# Substitutions in a minibinder against CheX

The target was the chemotaxis phosphatase CheX from Desulfuromonadia.

Target sequence: MKEHDPFYLAMIKAASQTFENMAFMEVMEHFNPAYEIPADEVVWNSLQVNDPVQGEIRLAVAKTCLKTLTGTIFGIAEDEITSTQMNDILNELLNTIVGLFLTNLCADDQEYKMGLPALGEGELPEVDAQTVSWKLMSSEEDALHIFATGTSLVALNNH

Starting binder sequence: SREEVERLVDEYRSILREKLEKNGETKNVEKMLRKLDAFASSGFGDLDEAAARLRWHIRIAKR

The two are predicted to dock like this:
């Protein structure tokens, strides 16, 4: 049921296009929907959406996945990768995903105001009635988990 | 323009090969070279989008 909703599909399209463009990787639903990224390996960032709706979108990946992705994009050895470069890639991924997601859902002339990004490790939010989650993976079988929370943001699902 | 996309492919490939020569065996650079060659063989799809992708990657690789 939710796999056919425009809201749900809009995020899959946004993530797929982003990873295809930035990493030449396909994105699909995870073959094991019960898979969880281990807490000691997970890194995430989030972006606030503040106008006309309010909510938060979060991207979570394994540290090893982000490190490999960063090294591939910058064209450098993994022992040369800095935390700044990793954070830049994680931020660019989420910024691009959120922009495409909102564009896919909303009228062409609708603009959204985005707040500052945040970064974190571990402790992913649990899914509740106010949170929509996407359990995805790349063509290299790395888990890509996305969460959207906030009553007015999630309410776009009903419009 | 296909000519511009092909030029950008050549430019990015040259940057990646230079990185490989300077840094020795680098599996990440070799991986991107394979992905780039596969992309170039695919016929590119939308040419404006292909050009934008390649320009972004070139910009990142030069940083």
């Amino acid at each position: 049921m939710k796999e056919h909703d425009p809201f749900y599909l809009a995020m899959i399209k946004a993530a797929s296009q982003t990873f295809e463009n930035m990493a030449f990787m396909e994105v699909m639903e995870h073959f094991n929907p019960a898979y969880e990224i281990p807490a000691d390996e997970v890194v995430w960032n989030s972006l606030q959406v503040n106008d006309p709706v309010q909510g938060e979108i979060r991207l979570a990946v394994a540290k090893t996945c982000l490190k490999t992705l960063t090294g591939t994009i910058f064209g450098i050895a993994e022992d040369e990768i800095t935390s700044t470069q990793m954070n830049d890639i994680l931020n660019e991924l989420l910024n691009t995903i959120v922009g495409l997601f909102l564009t896919n859902l909303c009228a062409d002339d609708q603009e959204y105001k985005m707040g500052l990004p945040a970064l974190g490790e571990g402790e992913l939010p649990e899914v509740d009635a106010q949170t929509v989650s996407w359990k995805l993976m790349s063509s290299e079988e790395d888990a890509l988990h996305i969460f959207a929370t906030g009553t007015s943001l999630v309410a776009l699902n009903n419009h | 323009s296909r000519e511009e996309v092909e030029r950008l492919v050549d430019e990015y490939r040259s940057i990646l090969r230079e990185k490989l020569e300077k840094n020795g065996e680098t599996k990440n650079v070799e991986k991107m070279l394979r992905k780039l060659d596969a992309f170039a063989s695919s016929g590119f799809g939308d040419l404006d989008e292909a050009a934008a992708r390649l320009r972004w990657h070139i910009r990142i690789a030069k940083r």

All structures and changes in binding described here were computational predictions, and none was checked by experiment.

Trial 1. A61V enlarged a residue in binder helix 3 that only grazed target Phe74. The variant ranked better and became the parent. Val61 made light contact with target Ile73, Phe74 and Gly75, so its extra methyl groups may have filled a little spare room beside them.

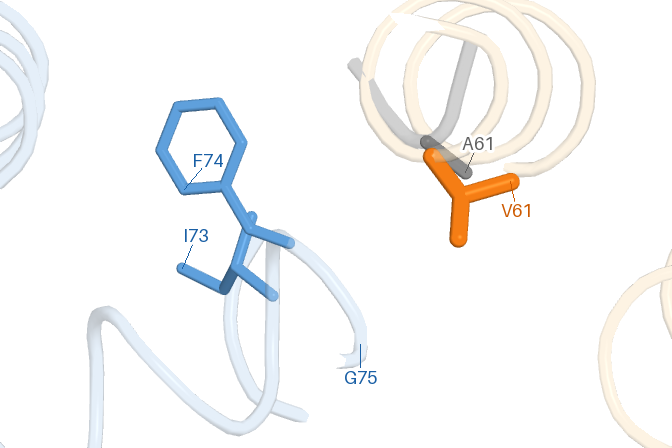
A61V, with the old side chain in gray, the new one in orange, and target Ile73, Phe74 and Gly75 in blue. Dashes in these pictures mark polar contacts in a single prediction; some don't hold up in repeat predictions, and the text doesn't count them.

Trial 2. M32Q put an amide in binder helix 2, where Met32 had rested against target Phe24 and Thr72. Computed binding went down sharply, and Met32 stayed. No reliable pose emerged, but burying a polar group against an aromatic ring was probably costly.

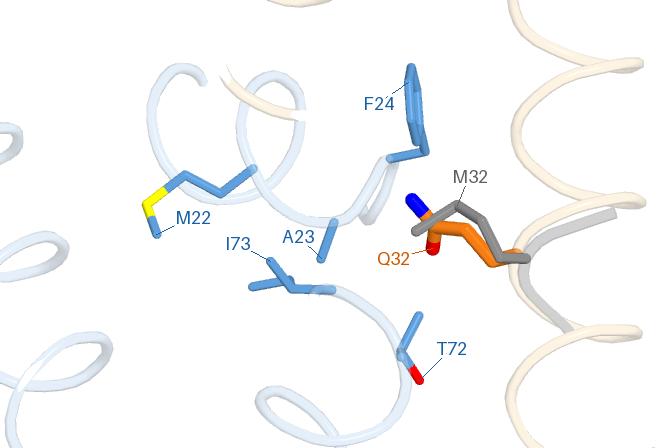
M32Q near target Met22, Ala23, Phe24, Thr72 and Ile73.

Trial 3. V61L lengthened the binder side chain that brushed target Ile73, Phe74 and Gly75. It ranked far worse than the parent and was dropped. The binder could not be placed with confidence; a space that accepted valine may have been too tight for leucine.

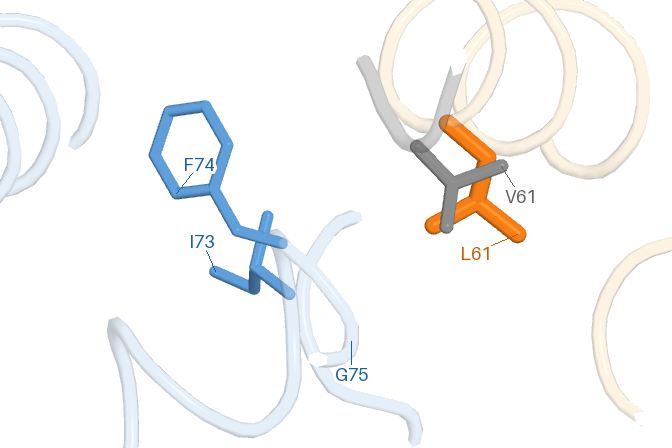
V61L beside target Ile73, Phe74 and Gly75.

Trial 4. K19R exchanged one positive side chain for another in binder helix 1, where Lys19 lay against target Gly75. The substitution was computed to be unfavorable and was not kept. Arg19 formed hydrogen bonds to the backbone of target Phe74 and Gly75, so the contacts did not readily explain the decline.

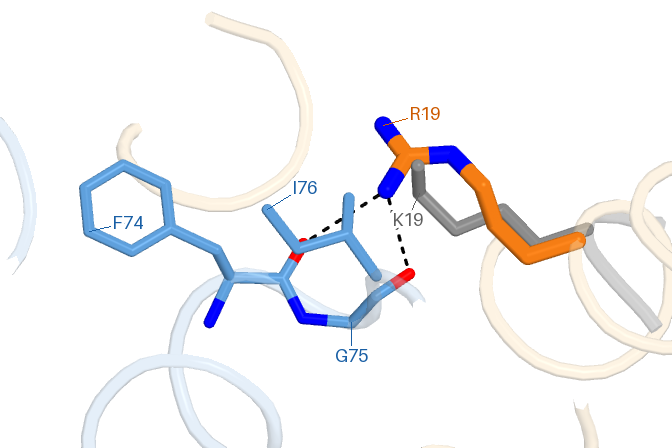
K19R with target Phe74, Gly75 and Ile76.

Trial 5. M32F replaced the binder's flexible methionine, in contact with target Phe24 and Thr72, with an aromatic residue. It was expected to reduce affinity greatly, and the parent stood. Phe32 kept both partners and added target Ala23, but the binder shifted. Binder Lys19 gained a hydrogen bond to the target's Phe74 backbone, binder Glu49 gained one to target Gln17, and binder Leu36 met target Phe24. Meanwhile, binder Asn28 lost its packing against target Gly71 and Thr72 and its hydrogen bond to the target's Ile76 backbone. The rigid ring apparently forced a poor trade.

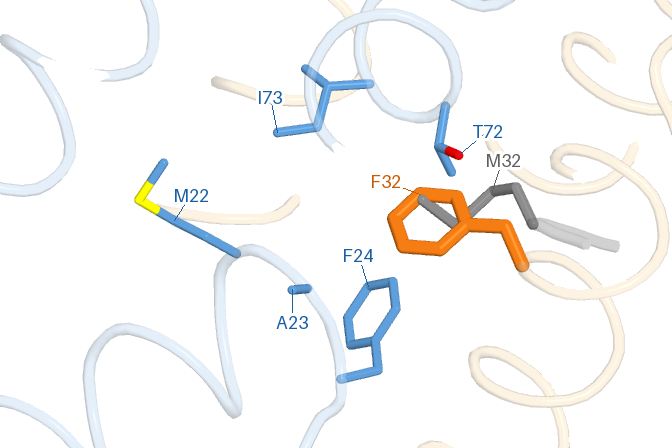
M32F among target Met22, Ala23, Phe24, Thr72 and Ile73.

Trial 6. K19W/M32N changed both the binder lysine next to target Gly75 and the methionine against target Phe24 and Thr72. The pair ranked far worse and was discarded. No dependable binding mode was found. Asn32 may have shared the polarity problem of Gln32, but its effect could not be separated from that of the bulky Trp19.

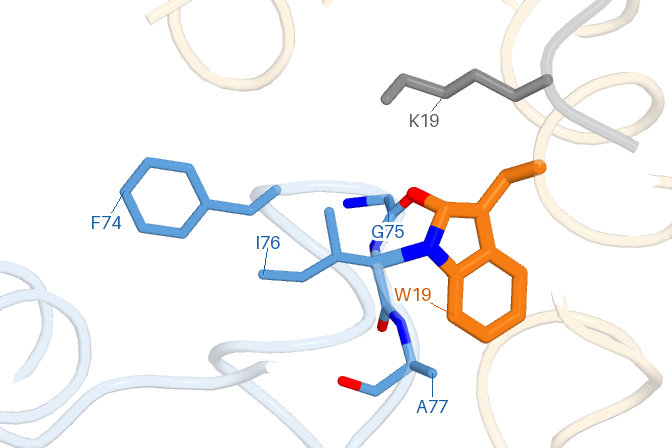
K19W near target Phe74, Gly75, Ile76 and Ala77.

Trial 7. H57L removed a histidine in binder helix 3 that hydrogen-bonded to the backbone of target Asn21 and Met22 and nestled against target Met22 and Phe24. Computed binding went down steeply, so His57 was retained. The variant's placement was uncertain. A leucine side chain cannot form hydrogen bonds, and it probably left those backbone groups without a partner.

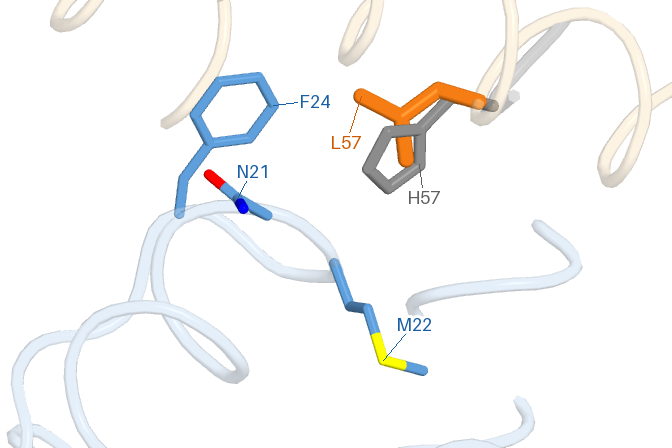
H57L beside target Asn21, Met22 and Phe24.

Trial 8. I60A trimmed a side chain in binder helix 3 that had pressed against target Ile73 and Phe74. The substitution was computed to be favorable and joined Val61 in the parent. Ala60 only skimmed the same residues, so added contact was not the reason. Alanine's strong preference for helices, or relief from an awkwardly fitting branched side chain, may have helped.

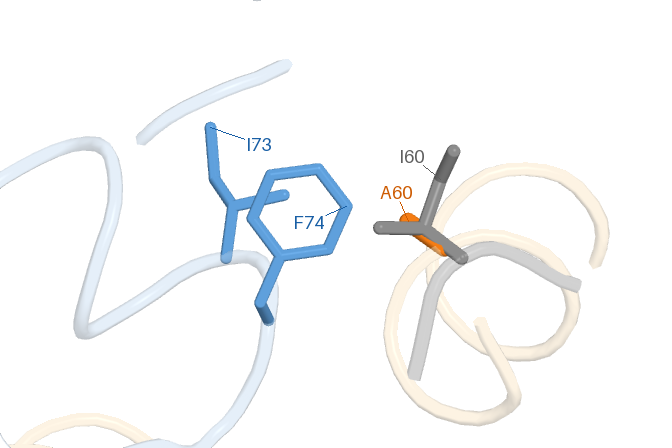
I60A with target Ile73 and Phe74.

Trial 9. E49K/A60L reversed the charge of binder Glu49, which had no lasting target contact, and enlarged binder Ala60, which lightly touched target Ile73 and Phe74. Together they were expected to reduce affinity substantially, and neither was kept. No convincing complex was predicted. Leucine's branch may have fitted poorly, or the charge reversal may have been harmful; the trial could not distinguish the two.

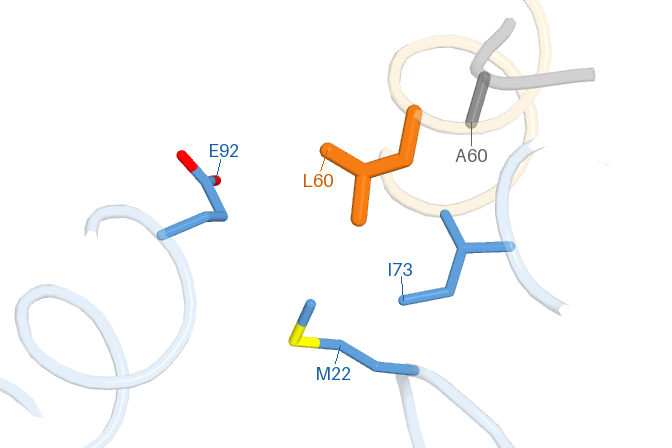
A60L near target Met22, Ile73 and Glu92.

Trial 10. T26I altered a binder loop residue at the edge of contact with target Ala77. The variant ranked far worse and was set aside. Ile26 sat more firmly against Ala77, which did not account for the result. Threonine's hydroxyl may have suited the loop better than a wholly nonpolar side chain.

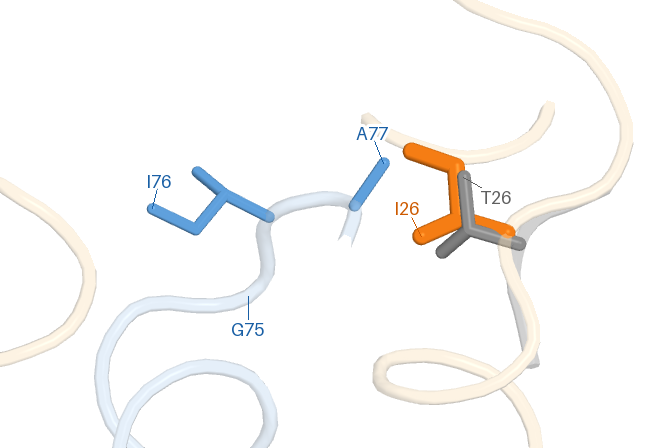
T26I beside target Gly75, Ile76 and Ala77.

Trial 11. V29N introduced a polar group in binder helix 2, where Val29 covered target Gly75. This was computed to be strongly unfavorable, and valine remained. The new contacts could not be assigned reliably. Glycine leaves its backbone open to close approach, and a compact nonpolar side chain probably fitted there better than an amide.

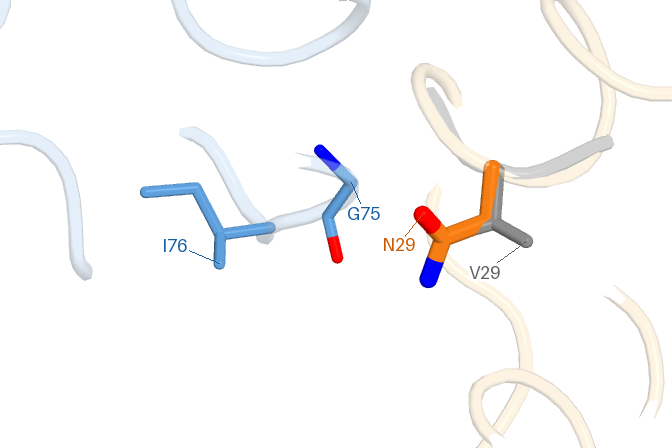
V29N overlaid on the parent's pose, with target Gly75 and Ile76.

Trial 12. K19M removed the charge from the binder side chain lying along target Gly75 while keeping much of its length. Computed binding went down markedly, leaving the parent unchanged. Although the pose was unresolved, the result suggested that lysine's charged tip mattered in addition to its hydrocarbon stem.

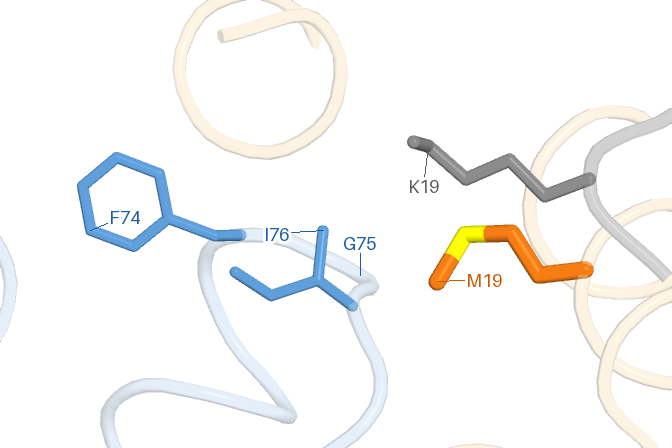
K19M near target Phe74, Gly75 and Ile76.

Trial 13. V29D placed a negative charge where binder Val29 met target Gly75. It ranked far worse and was not carried forward. As with asparagine, no trustworthy pose resulted. A carboxylate would probably have had to shed water there without finding a compensating partner.

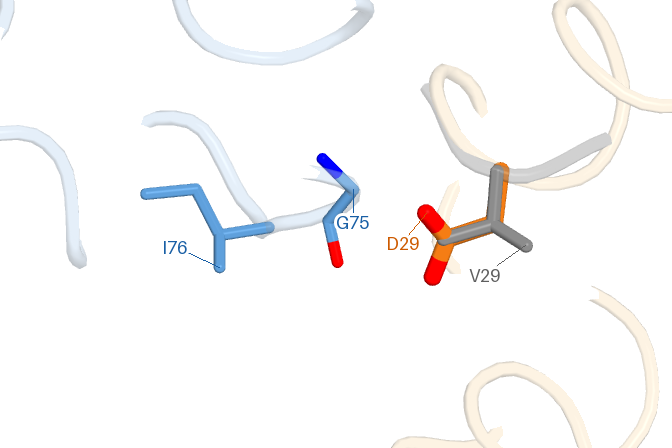
V29D superimposed on the parent's pose, with target Gly75 and Ile76.

Trial 14. R53H shortened the residue in binder helix 3 that stretched across target Glu20, Asn21 and Phe24. The substitution was expected to reduce affinity considerably, so Arg53 stayed. The variant had no well-defined position on the target. Histidine likely lacked both the reach to span this patch and the positive charge to complement the target's Glu20.

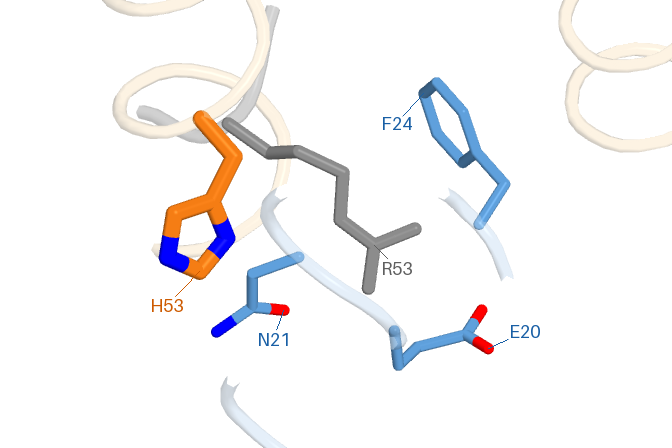
R53H beside target Glu20, Asn21 and Phe24.

Trial 15. E25P/A60M changed binder Glu25, a loop residue without persistent target contact, and binder Ala60, which just reached target Ile73 and Phe74. Computed binding went up, and both substitutions entered the parent. Met60 settled against those two target residues, while Pro25 still made no stable contact. Unbranched methionine may have adapted to the surface more easily than isoleucine or leucine, and proline may have stiffened the loop, but neither substitution was tested alone.

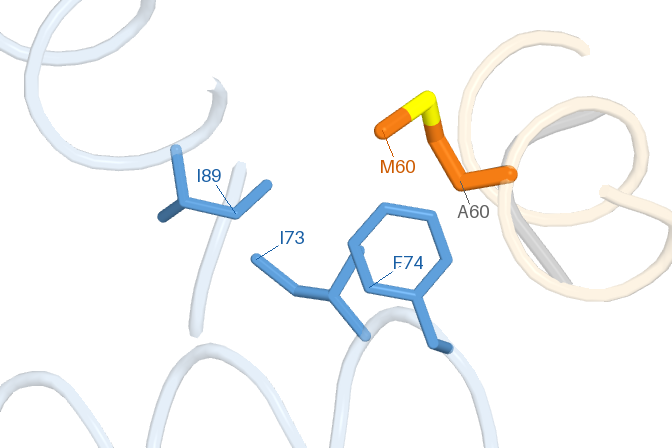
A60M with target Ile73, Phe74 and Ile89.

Trial 16. K19N shortened binder Lys19, which in this parent both lay against target Gly75 and hydrogen-bonded to its backbone. The variant ranked far worse, and lysine was kept. Asn19 preserved the hydrogen bond but not the packing. Elsewhere, binder Thr26 came away from target Ala77, binder Lys31 left target Thr72, and binder Lys35 lost its hydrogen bond to the target's Ala23 backbone. A short, neutral residue seemed unable to keep this side of the interface seated.

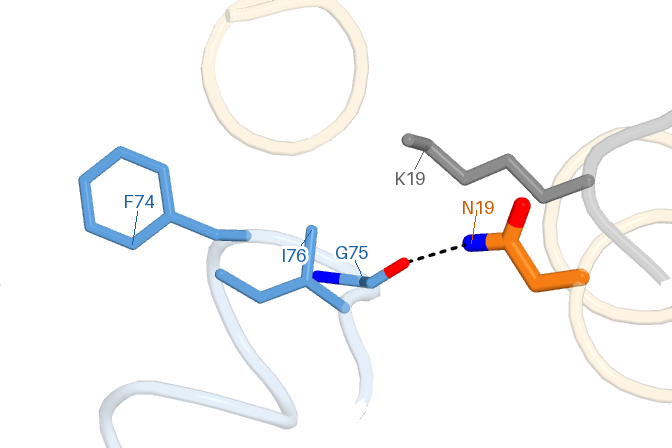
K19N near target Phe74, Gly75 and Ile76.

The best design came from trial 15 and carried E25P/I60M/A61V relative to the start. It ranked far better than the starting binder, and its interface was predicted with confidence.

Final binder sequence: SREEVERLVDEYRSILREKLEKNGPTKNVEKMLRKLDAFASSGFGDLDEAAARLRWHIRMVKR

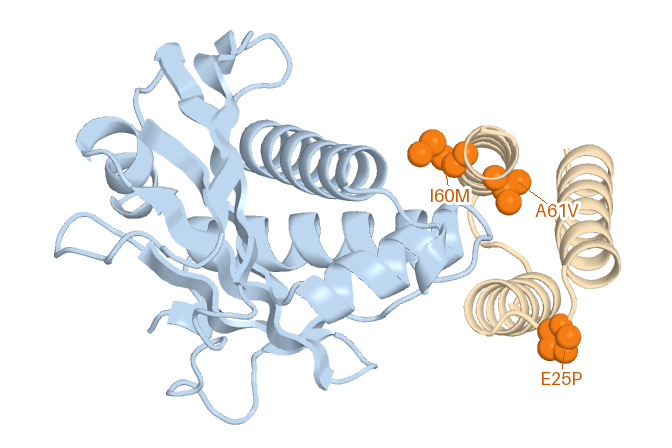
The whole final complex, with the target in pale blue, the binder in pale orange and the side chains that differ from the start as orange spheres.

Overall, the predictions favored nonpolar side chains of closely matched size against the target's Phe24 and its stretch from Thr72 to Gly75. On the binder, that meant flexible methionine at position 32 and compact valine at 29 and 61. Position 60 did better with alanine than with isoleucine, and better again with methionine when accompanied by Pro25. Binder Phe39 against target Phe24, and binder Trp56 against target Met22 and Ile73, extended the modelled hydrophobic contact, though neither was varied.

Around this core, the predictions favored polar side chains able to reach the target's backbone: binder Lys19 at target Gly75, binder His57 at target Asn21, and binder Arg53 at target Glu20, with which it also formed a salt bridge. The final model also showed interactions that no substitution tested directly, including the hydrogen bond from binder Asn28 to the target's Ile76 backbone and the salt bridges from binder Lys31 and Lys35 to target Glu140.

The binder changes that the predictions disfavored were polar residues at 29 or 32, a bulky ring at 32, leucine at 61, isoleucine at 26, and every replacement tried for Lys19, Arg53 or His57. Added contacts alone were a poor guide, since several variants gained them and still ranked worse.